The binder covers a mostly helical surface of a DUF7674 domain-containing protein from Bacteroidota, where exposed tyrosines and aliphatic side chains lie among charged ones. It is a 79-residue minibinder that meets this target with its second and third helices.

Target sequence: MTMEHEQKSEFEKIQQLEVEALDAIFKGQKKKVVSLFGKAEQLFQKGSSYTRTIISNTFILPLSQLLEMNYSWGKEYLILFPKQLKQEYCRQIYSSGI

Starting binder: SAEYQRQMSRFQELTQALQQLGGDAAAARRLIDELKSFIRELKSWLRQNPDDEEAMDFFFESRLLLLEAQQALQAAEAA

A model of the two together, with the target as the first chain:
């Protein structure tokens, strides 16, 4: 197994996690969302720089954009972001400039 | 710290203002402007102090307040 193969596999794993989180959100399964966000949190906390970048761009960004666009019900899920995911969400916003 | 106390005091004021809007569109517009200003201040602080976890929490919560205020404005203008 090469480093590129492992990175591609990790990318696919994180994308699947995002798909599962979206499905759980649309079904109103808050406990499952907490669990899935927790898995993403562990991967972010313990992952390589590459893994954290993938989570930031393919998990945090699309989920937060969807939840912000639908804030009337999306607020309930934005507040479920664990500490590391919440900090990365904020960093994406404040580092983008005006 | 003094900066933390300033941020906490401002955050509490903005939170209270949101709770007191009562369908007043002009008040909602003023609050939105104040939240944008506070968020801009927090952005500037965080660029210089990226490890300030308390300021990051204020930034996150203030962004949620902003989204809520924007919805309150929409509701007031639709009435």
């Amino acid at each position: 197994m090469t480093m590129e193969h492992e990175q591609k596999s990790e990318f696919e794993k994180i994308q699947q996690l995002e798909v599962e989180a979206l499905d759980a959100i649309f079904k109103g399964q808050k406990k499952k969302v907490v669990s899935l966000f927790g898995k993403a949190e562990q991967l972010f906390q313990k992952g390589s720089s590459y893994t954290r970048t993938i989570i930031s761009n393919t998990f945090i960004l699309p989920l937060s954009q969807l939840l912000e666009m639908n804030y009337s019900w999306g607020k309930e899920y934005l507040i479920l972001f664990p500490k590391q995911l919440k900090q990365e969400y904020c960093r994406q916003i404040y580092s983008s400039g005006i | 710290s003094a900066e933390y106390q300033r941020q906490m005091s401002r955050f509490q004021e903005l939170t209270q203002a949101l709770q007191q809007l009562g369908g007043d569109a002009a008040a909602a517009r003023r609050l939105i402007d104040e939240l944008k200003s506070f968020i801009r201040e927090l952005k500037s602080w965080l660029r210089q102090n990226p490890d300030d976890e308390e300021a990051m929490d204020f930034f996150f919560e203030s962004r949620l307040l902003l989204l809520e205020a924007q919805q309150a404005l929409q509701a007031a203008e639709a009435a």

All structures and changes in binding described here are computed predictions, with nothing measured in a laboratory. Each variant is made from, and compared with, the best design so far.

## Variant 1: L67M

What does L67M do in binder helix 3, where the leucine rests against target Y71?

Result: Predicted binding is far stronger, and the mutation is carried forward. Methionine touches target E68, G74 and K75 as well as Y71. Its longer, unbranched chain probably settles along this surface better than leucine can.

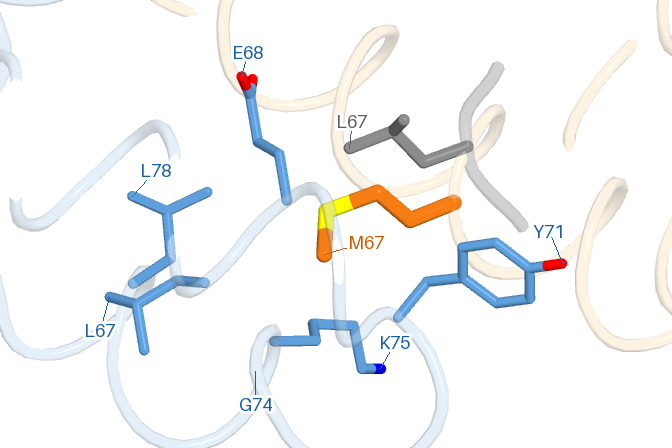
L67M beside target E68, Y71, G74 and K75, with the old side chain gray, the new one orange and target residues blue. The close-ups each come from a single predicted structure, whose polar contacts are dashed; a bond that most other predictions lack is treated as absent in the text.

## Variant 2: F60Y

Binder F60, in helix 3, sits among target L78, K86, Y89 and C90. What happens when F60Y adds a hydroxyl?

Result: The variant ranks far worse. Tyrosine keeps most of the packing and hydrogen bonds to the backbone of target L78, but binder L64 loses target I79. Accommodating the hydroxyl may cost more than the bond returns.

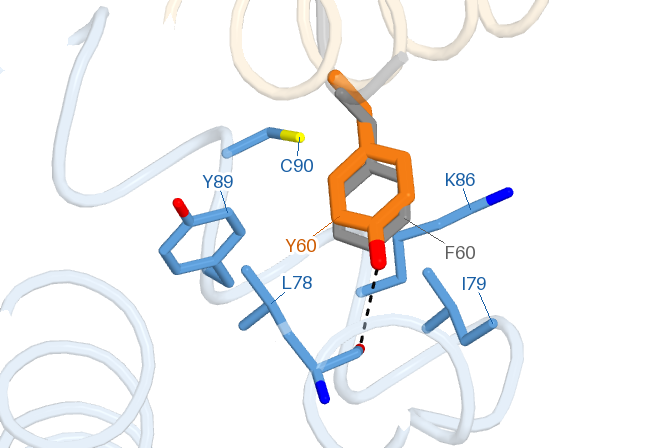
F60Y among target L78, I79, K86, Y89 and C90.

## Variant 3: L46I

How does L46I fare in binder helix 2, where the leucine lies against target Y94?

Result: It is a much poorer predicted binder. No reliable placement on the target emerges, so contacts cannot explain the loss. Branching next to the backbone may suit this helix less well.

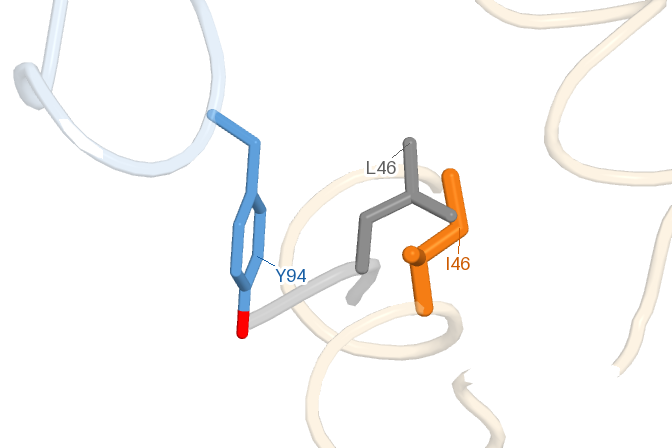
L46I next to target Y94.

## Variant 4: R63D

Binder R63, in helix 3, forms a salt bridge with target E68, hydrogen bonds to Y89 and leans on Y89 and I93. What follows when R63D reverses its charge?

Result: This variant comes out far behind in the prediction. Aspartate still hydrogen bonds to target Y89, but puts a negative charge near target E68, probably turning attraction into repulsion.

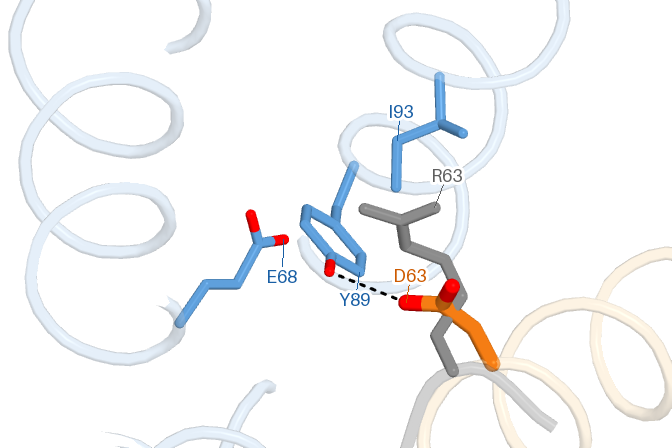
R63D with target E68, Y89 and I93.

## Variant 5: R63M

What about R63M, which offers target E68, Y89 and I93 a long, neutral side chain in place of that arginine?

Result: Predicted binding is much weaker. Methionine only grazes target I93, and the salt bridge is gone. Length without positive charge seems insufficient here.

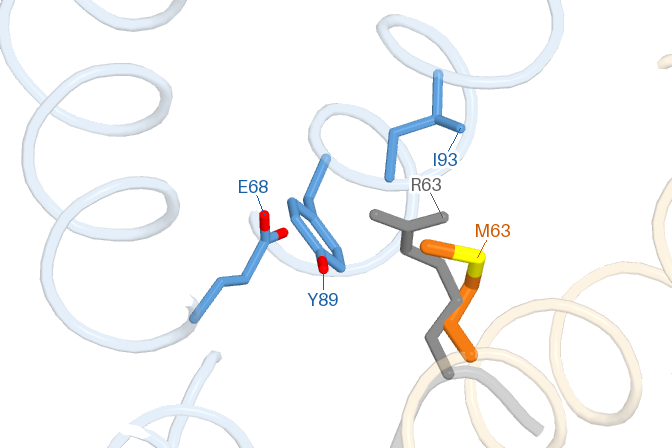
R63M beside target E68, Y89 and I93.

## Variant 6: M67N

Binder M67 spans target E68, Y71, G74 and K75. How does a shorter, polar side chain do in M67N?

Result: It ranks much worse. Asparagine reaches only target Y71, which suggests that methionine's value lies in its extended, nonpolar contact.

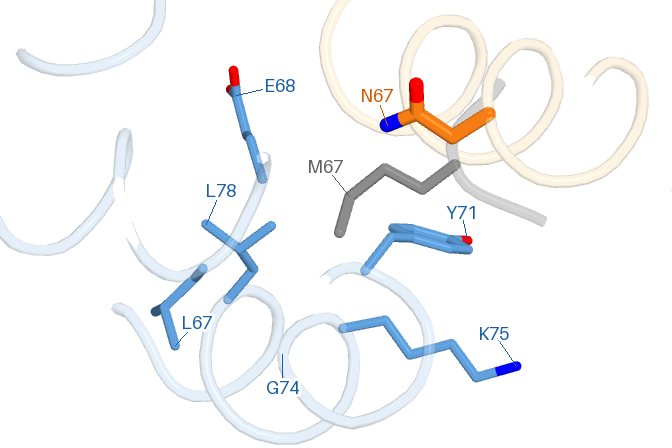
M67N near target E68, Y71, G74 and K75.

## Variant 7: E68Q

The binder's own E68, in helix 3, lies against target K75 and forms a salt bridge with it. What does neutralizing it with E68Q do?

Result: The variant is a poorer predicted binder. Glutamine stays against target K75 without the salt bridge, though that loss alone may not explain the drop.

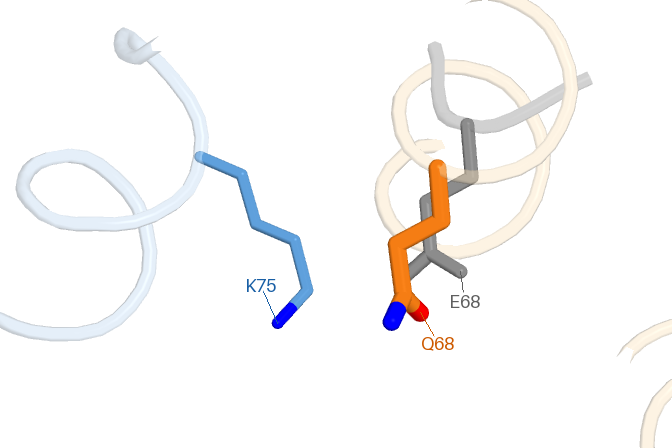
E68Q next to target K75.

## Variant 8: R47V

From helix 2, binder R47 hydrogen bonds to the backbone of target Y94 and S96. What is the effect of R47V?

Result: Predicted binding is far weaker. Valine just brushes target Y94 and its side chain cannot hydrogen bond, so this end of the interface probably loses an anchor.

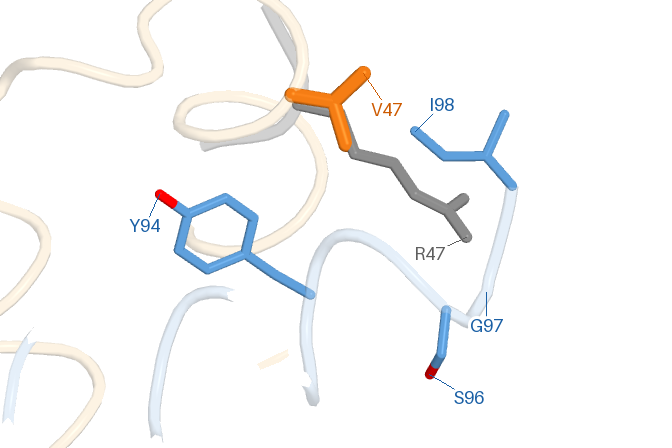
R47V with target Y94, S96, G97 and I98.

## Variant 9: R63K

How does R63K compare, putting lysine where the binder's arginine meets target E68, Y89 and I93?

Result: It comes out ahead in the prediction and is kept alongside L67M. Lysine retains the salt bridge with target E68 while giving up the other contacts. Positive charge appears to be the main requirement, although the contacts do not show why lysine is preferred.

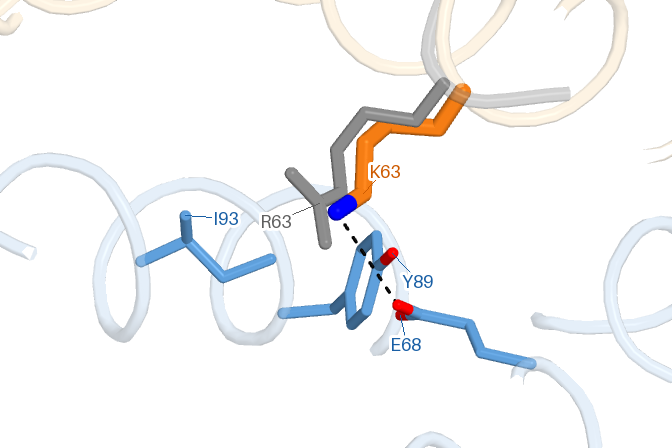
R63K near target E68, Y89 and I93.

## Variant 10: L64F

Binder L64, in helix 3, nestles against target K75, L78 and I79. What happens with an aromatic ring there, in L64F?

Result: The design ranks far worse, and its position on the target becomes uncertain. The ring may be too bulky for the space leucine fills, but there are no dependable contacts to confirm this.

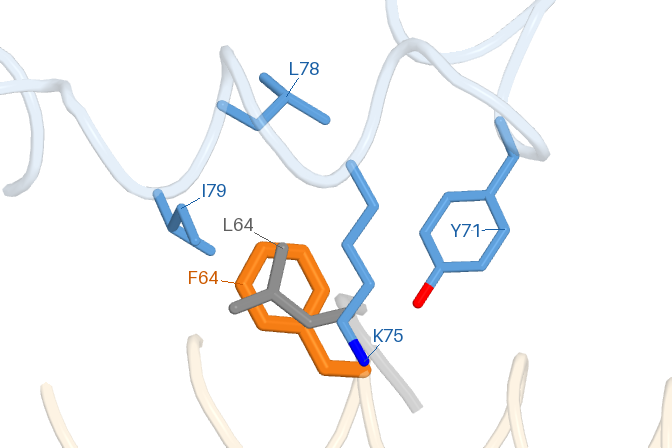
L64F among target Y71, K75, L78 and I79.

## Variant 11: M56Q

What does M56Q change in binder helix 3, where methionine touches target Q87 and Y94?

Result: Predicted binding is weaker. Glutamine trades that packing for a hydrogen bond to target Y94, which apparently does not make up for the lost nonpolar contact.

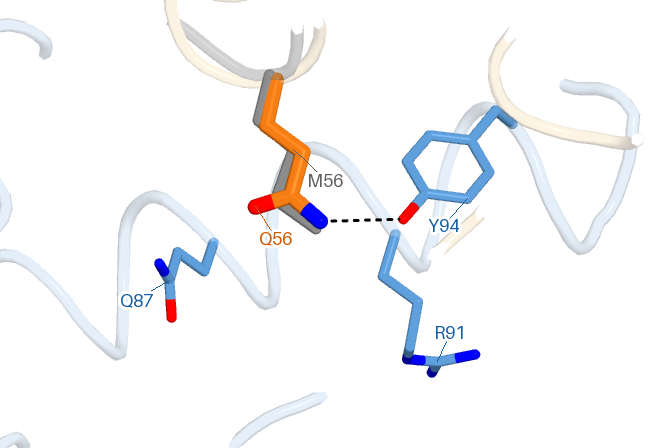
M56Q beside target Q87, R91 and Y94.

## Variant 12: F60Q

Binder F60 now contacts target L78, I79, K86, Y89 and C90. How does F60Q, exchanging the ring for an amide, turn out?

Result: It is a far poorer predicted binder, with no trustworthy bound arrangement. A flexible, polar side chain presumably cannot replace the ring in this largely hydrophobic pocket.

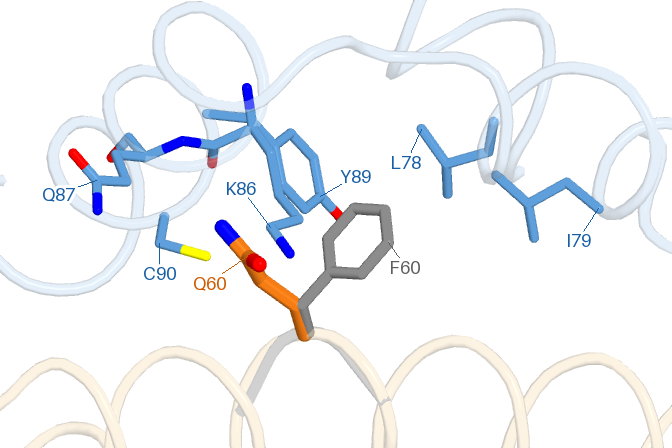
F60Q laid onto the earlier design's pose, with target L78, I79, K86, Y89 and C90.

## Variant 13: M67L

With lysine now at binder position 63, what happens when M67L restores the starting leucine in place of the methionine lying across target E68, Y71, G74 and K75?

Result: The reversal falls far behind in the prediction. Leucine touches target E68, Y71 and K75 but misses G74. Methionine may fit more closely over the glycine, where the lack of a side chain leaves room.

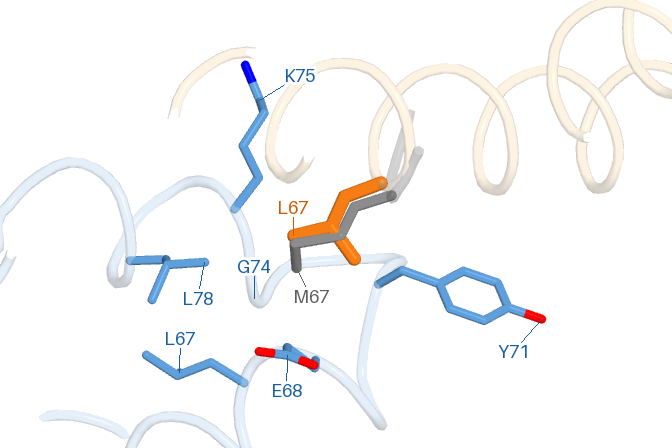
M67L with target E68, Y71, G74 and K75.

## Variant 14: F60I

What comes of F60I, which replaces the binder's ring among target L78, I79, K86, Y89 and C90 with a smaller hydrophobic group?

Result: Predicted binding is much weaker. Isoleucine keeps target K86, Y89 and C90 but loses L78 and I79. The binder shifts, and its R47 no longer hydrogen bonds to the backbone of target Y94. The pocket seems to need phenylalanine's size and shape as well as its hydrophobicity.

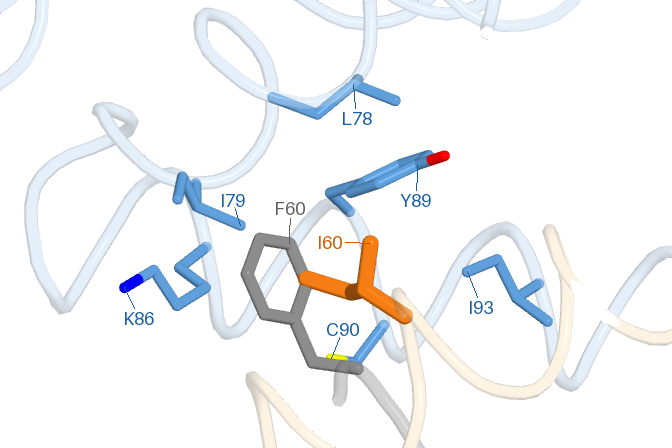
F60I among target L78, I79, K86, Y89, C90 and I93.

## Variant 15: Q71W

Binder Q71, in helix 3, touches the target loop residue S72 and hydrogen bonds to its backbone. How does Q71W fare?

Result: It ranks about the same and is not adopted. Tryptophan lies against target Y71 and S72, but the hydrogen bond goes and binder M67 loses target Y71. The gains and losses may cancel.

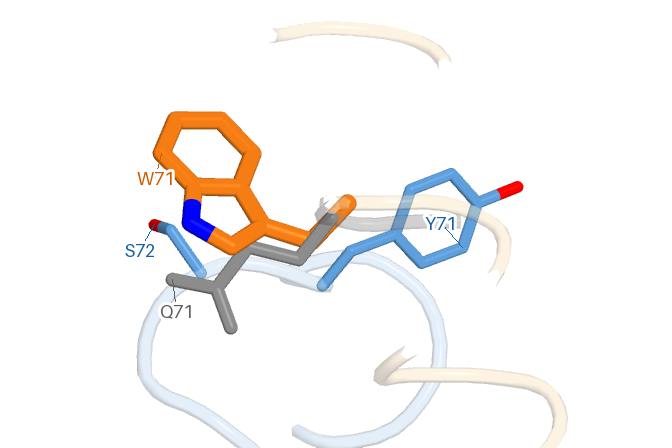
Q71W beside target Y71 and S72.

## Variant 16: F59L

In helix 3, binder F59 rests on target C90 and I93. What does the smaller side chain of F59L do?

Result: The variant is a better predicted binder, and F59L joins L67M/R63K. Leucine keeps both contacts, and binder K63 now reaches target I93. Removing the ring may let neighboring side chains settle closer.

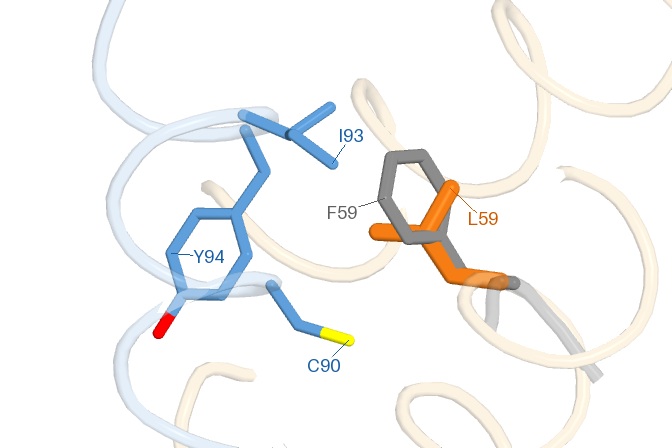
F59L with target C90, I93 and Y94.

## Variant 17: F60R

What if F60R puts arginine where the binder's phenylalanine meets target L78, I79, K86, Y89 and C90?

Result: It comes out far behind in the prediction, and no clear binding mode is found. Burying a positive charge among nonpolar groups, close to target K86, is likely costly.

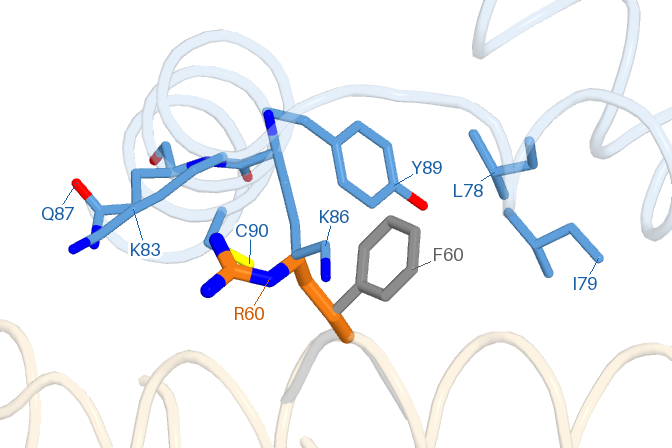
F60R laid onto the earlier design's pose, near target L78, I79, K86, Y89 and C90.

## Variant 18: E68S

Binder E68 still packs and pairs its charge with target K75. What is the effect of trimming it with E68S?

Result: Predicted binding is essentially unchanged, and glutamate stays. Serine scarcely reaches target K75, so the salt bridge appears dispensable in this design.

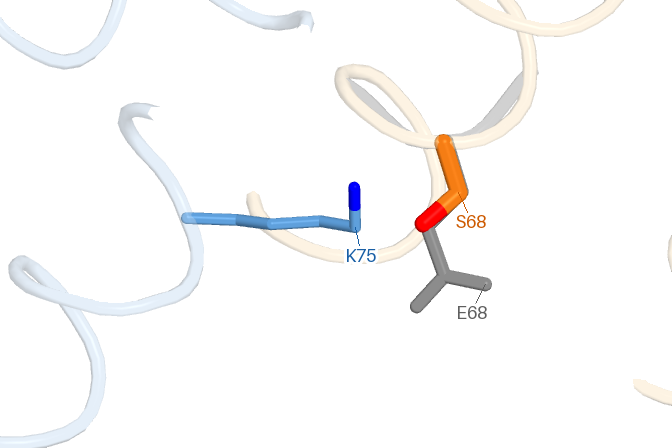
E68S next to target K75.

## Variant 19: E68D

How does E68D do, shortening the binder side chain paired with target K75 while keeping its charge?

Result: It comes out about level in the prediction and is not carried forward. Aspartate preserves both the packing and the salt bridge. Since serine does about as well, the position seems fairly tolerant, and the earlier drop with glutamine remains unexplained.

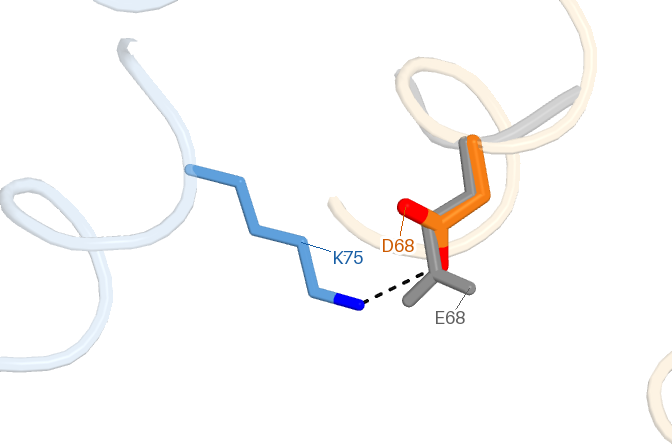
E68D beside target K75.

## The best design overall

The best design carries F59L/R63K/L67M. It is a far better predicted binder than the starting design, and its interface is modelled with confidence.

Final binder: SAEYQRQMSRFQELTQALQQLGGDAAAARRLIDELKSFIRELKSWLRQNPDDEEAMDFLFESKLLLMEAQQALQAAEAA

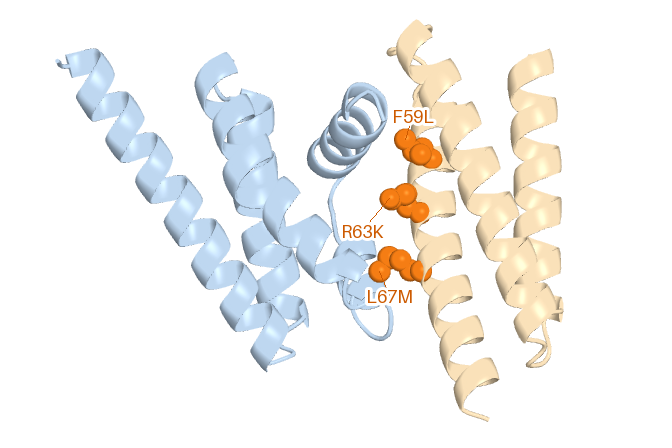
The whole final complex, with the target pale blue, the binder pale orange and the side chains of F59L/R63K/L67M as orange spheres.

## What does this target want from a binder?

The predictions favor a closely fitted nonpolar stripe along binder helix 3. At its center, phenylalanine at 60 fills the pocket formed by target L78, I79, K86, Y89 and C90. Leucine at 64 covers target K75, L78 and I79, while methionine at 67 stretches across target E68, Y71, G74 and K75. Near target C90, leucine is favored over phenylalanine at binder position 59, and methionine over glutamine at 56.

Beside this stripe, the predictions favor a positive charge at binder position 63, preferably lysine, to pair with target E68. In binder helix 2, they favor keeping L46 against target Y94 and R47 bonded to that tyrosine's backbone. Binder positions 68 and 71 allow more freedom, accepting serine or aspartate at the former and tryptophan at the latter.

The binder changes to avoid, because predicted binding weakens, are tyrosine, glutamine, isoleucine or arginine at 60, aspartate or methionine at 63, phenylalanine at 64, leucine or asparagine at 67, glutamine at 56 or 68, isoleucine at 46 and valine at 47.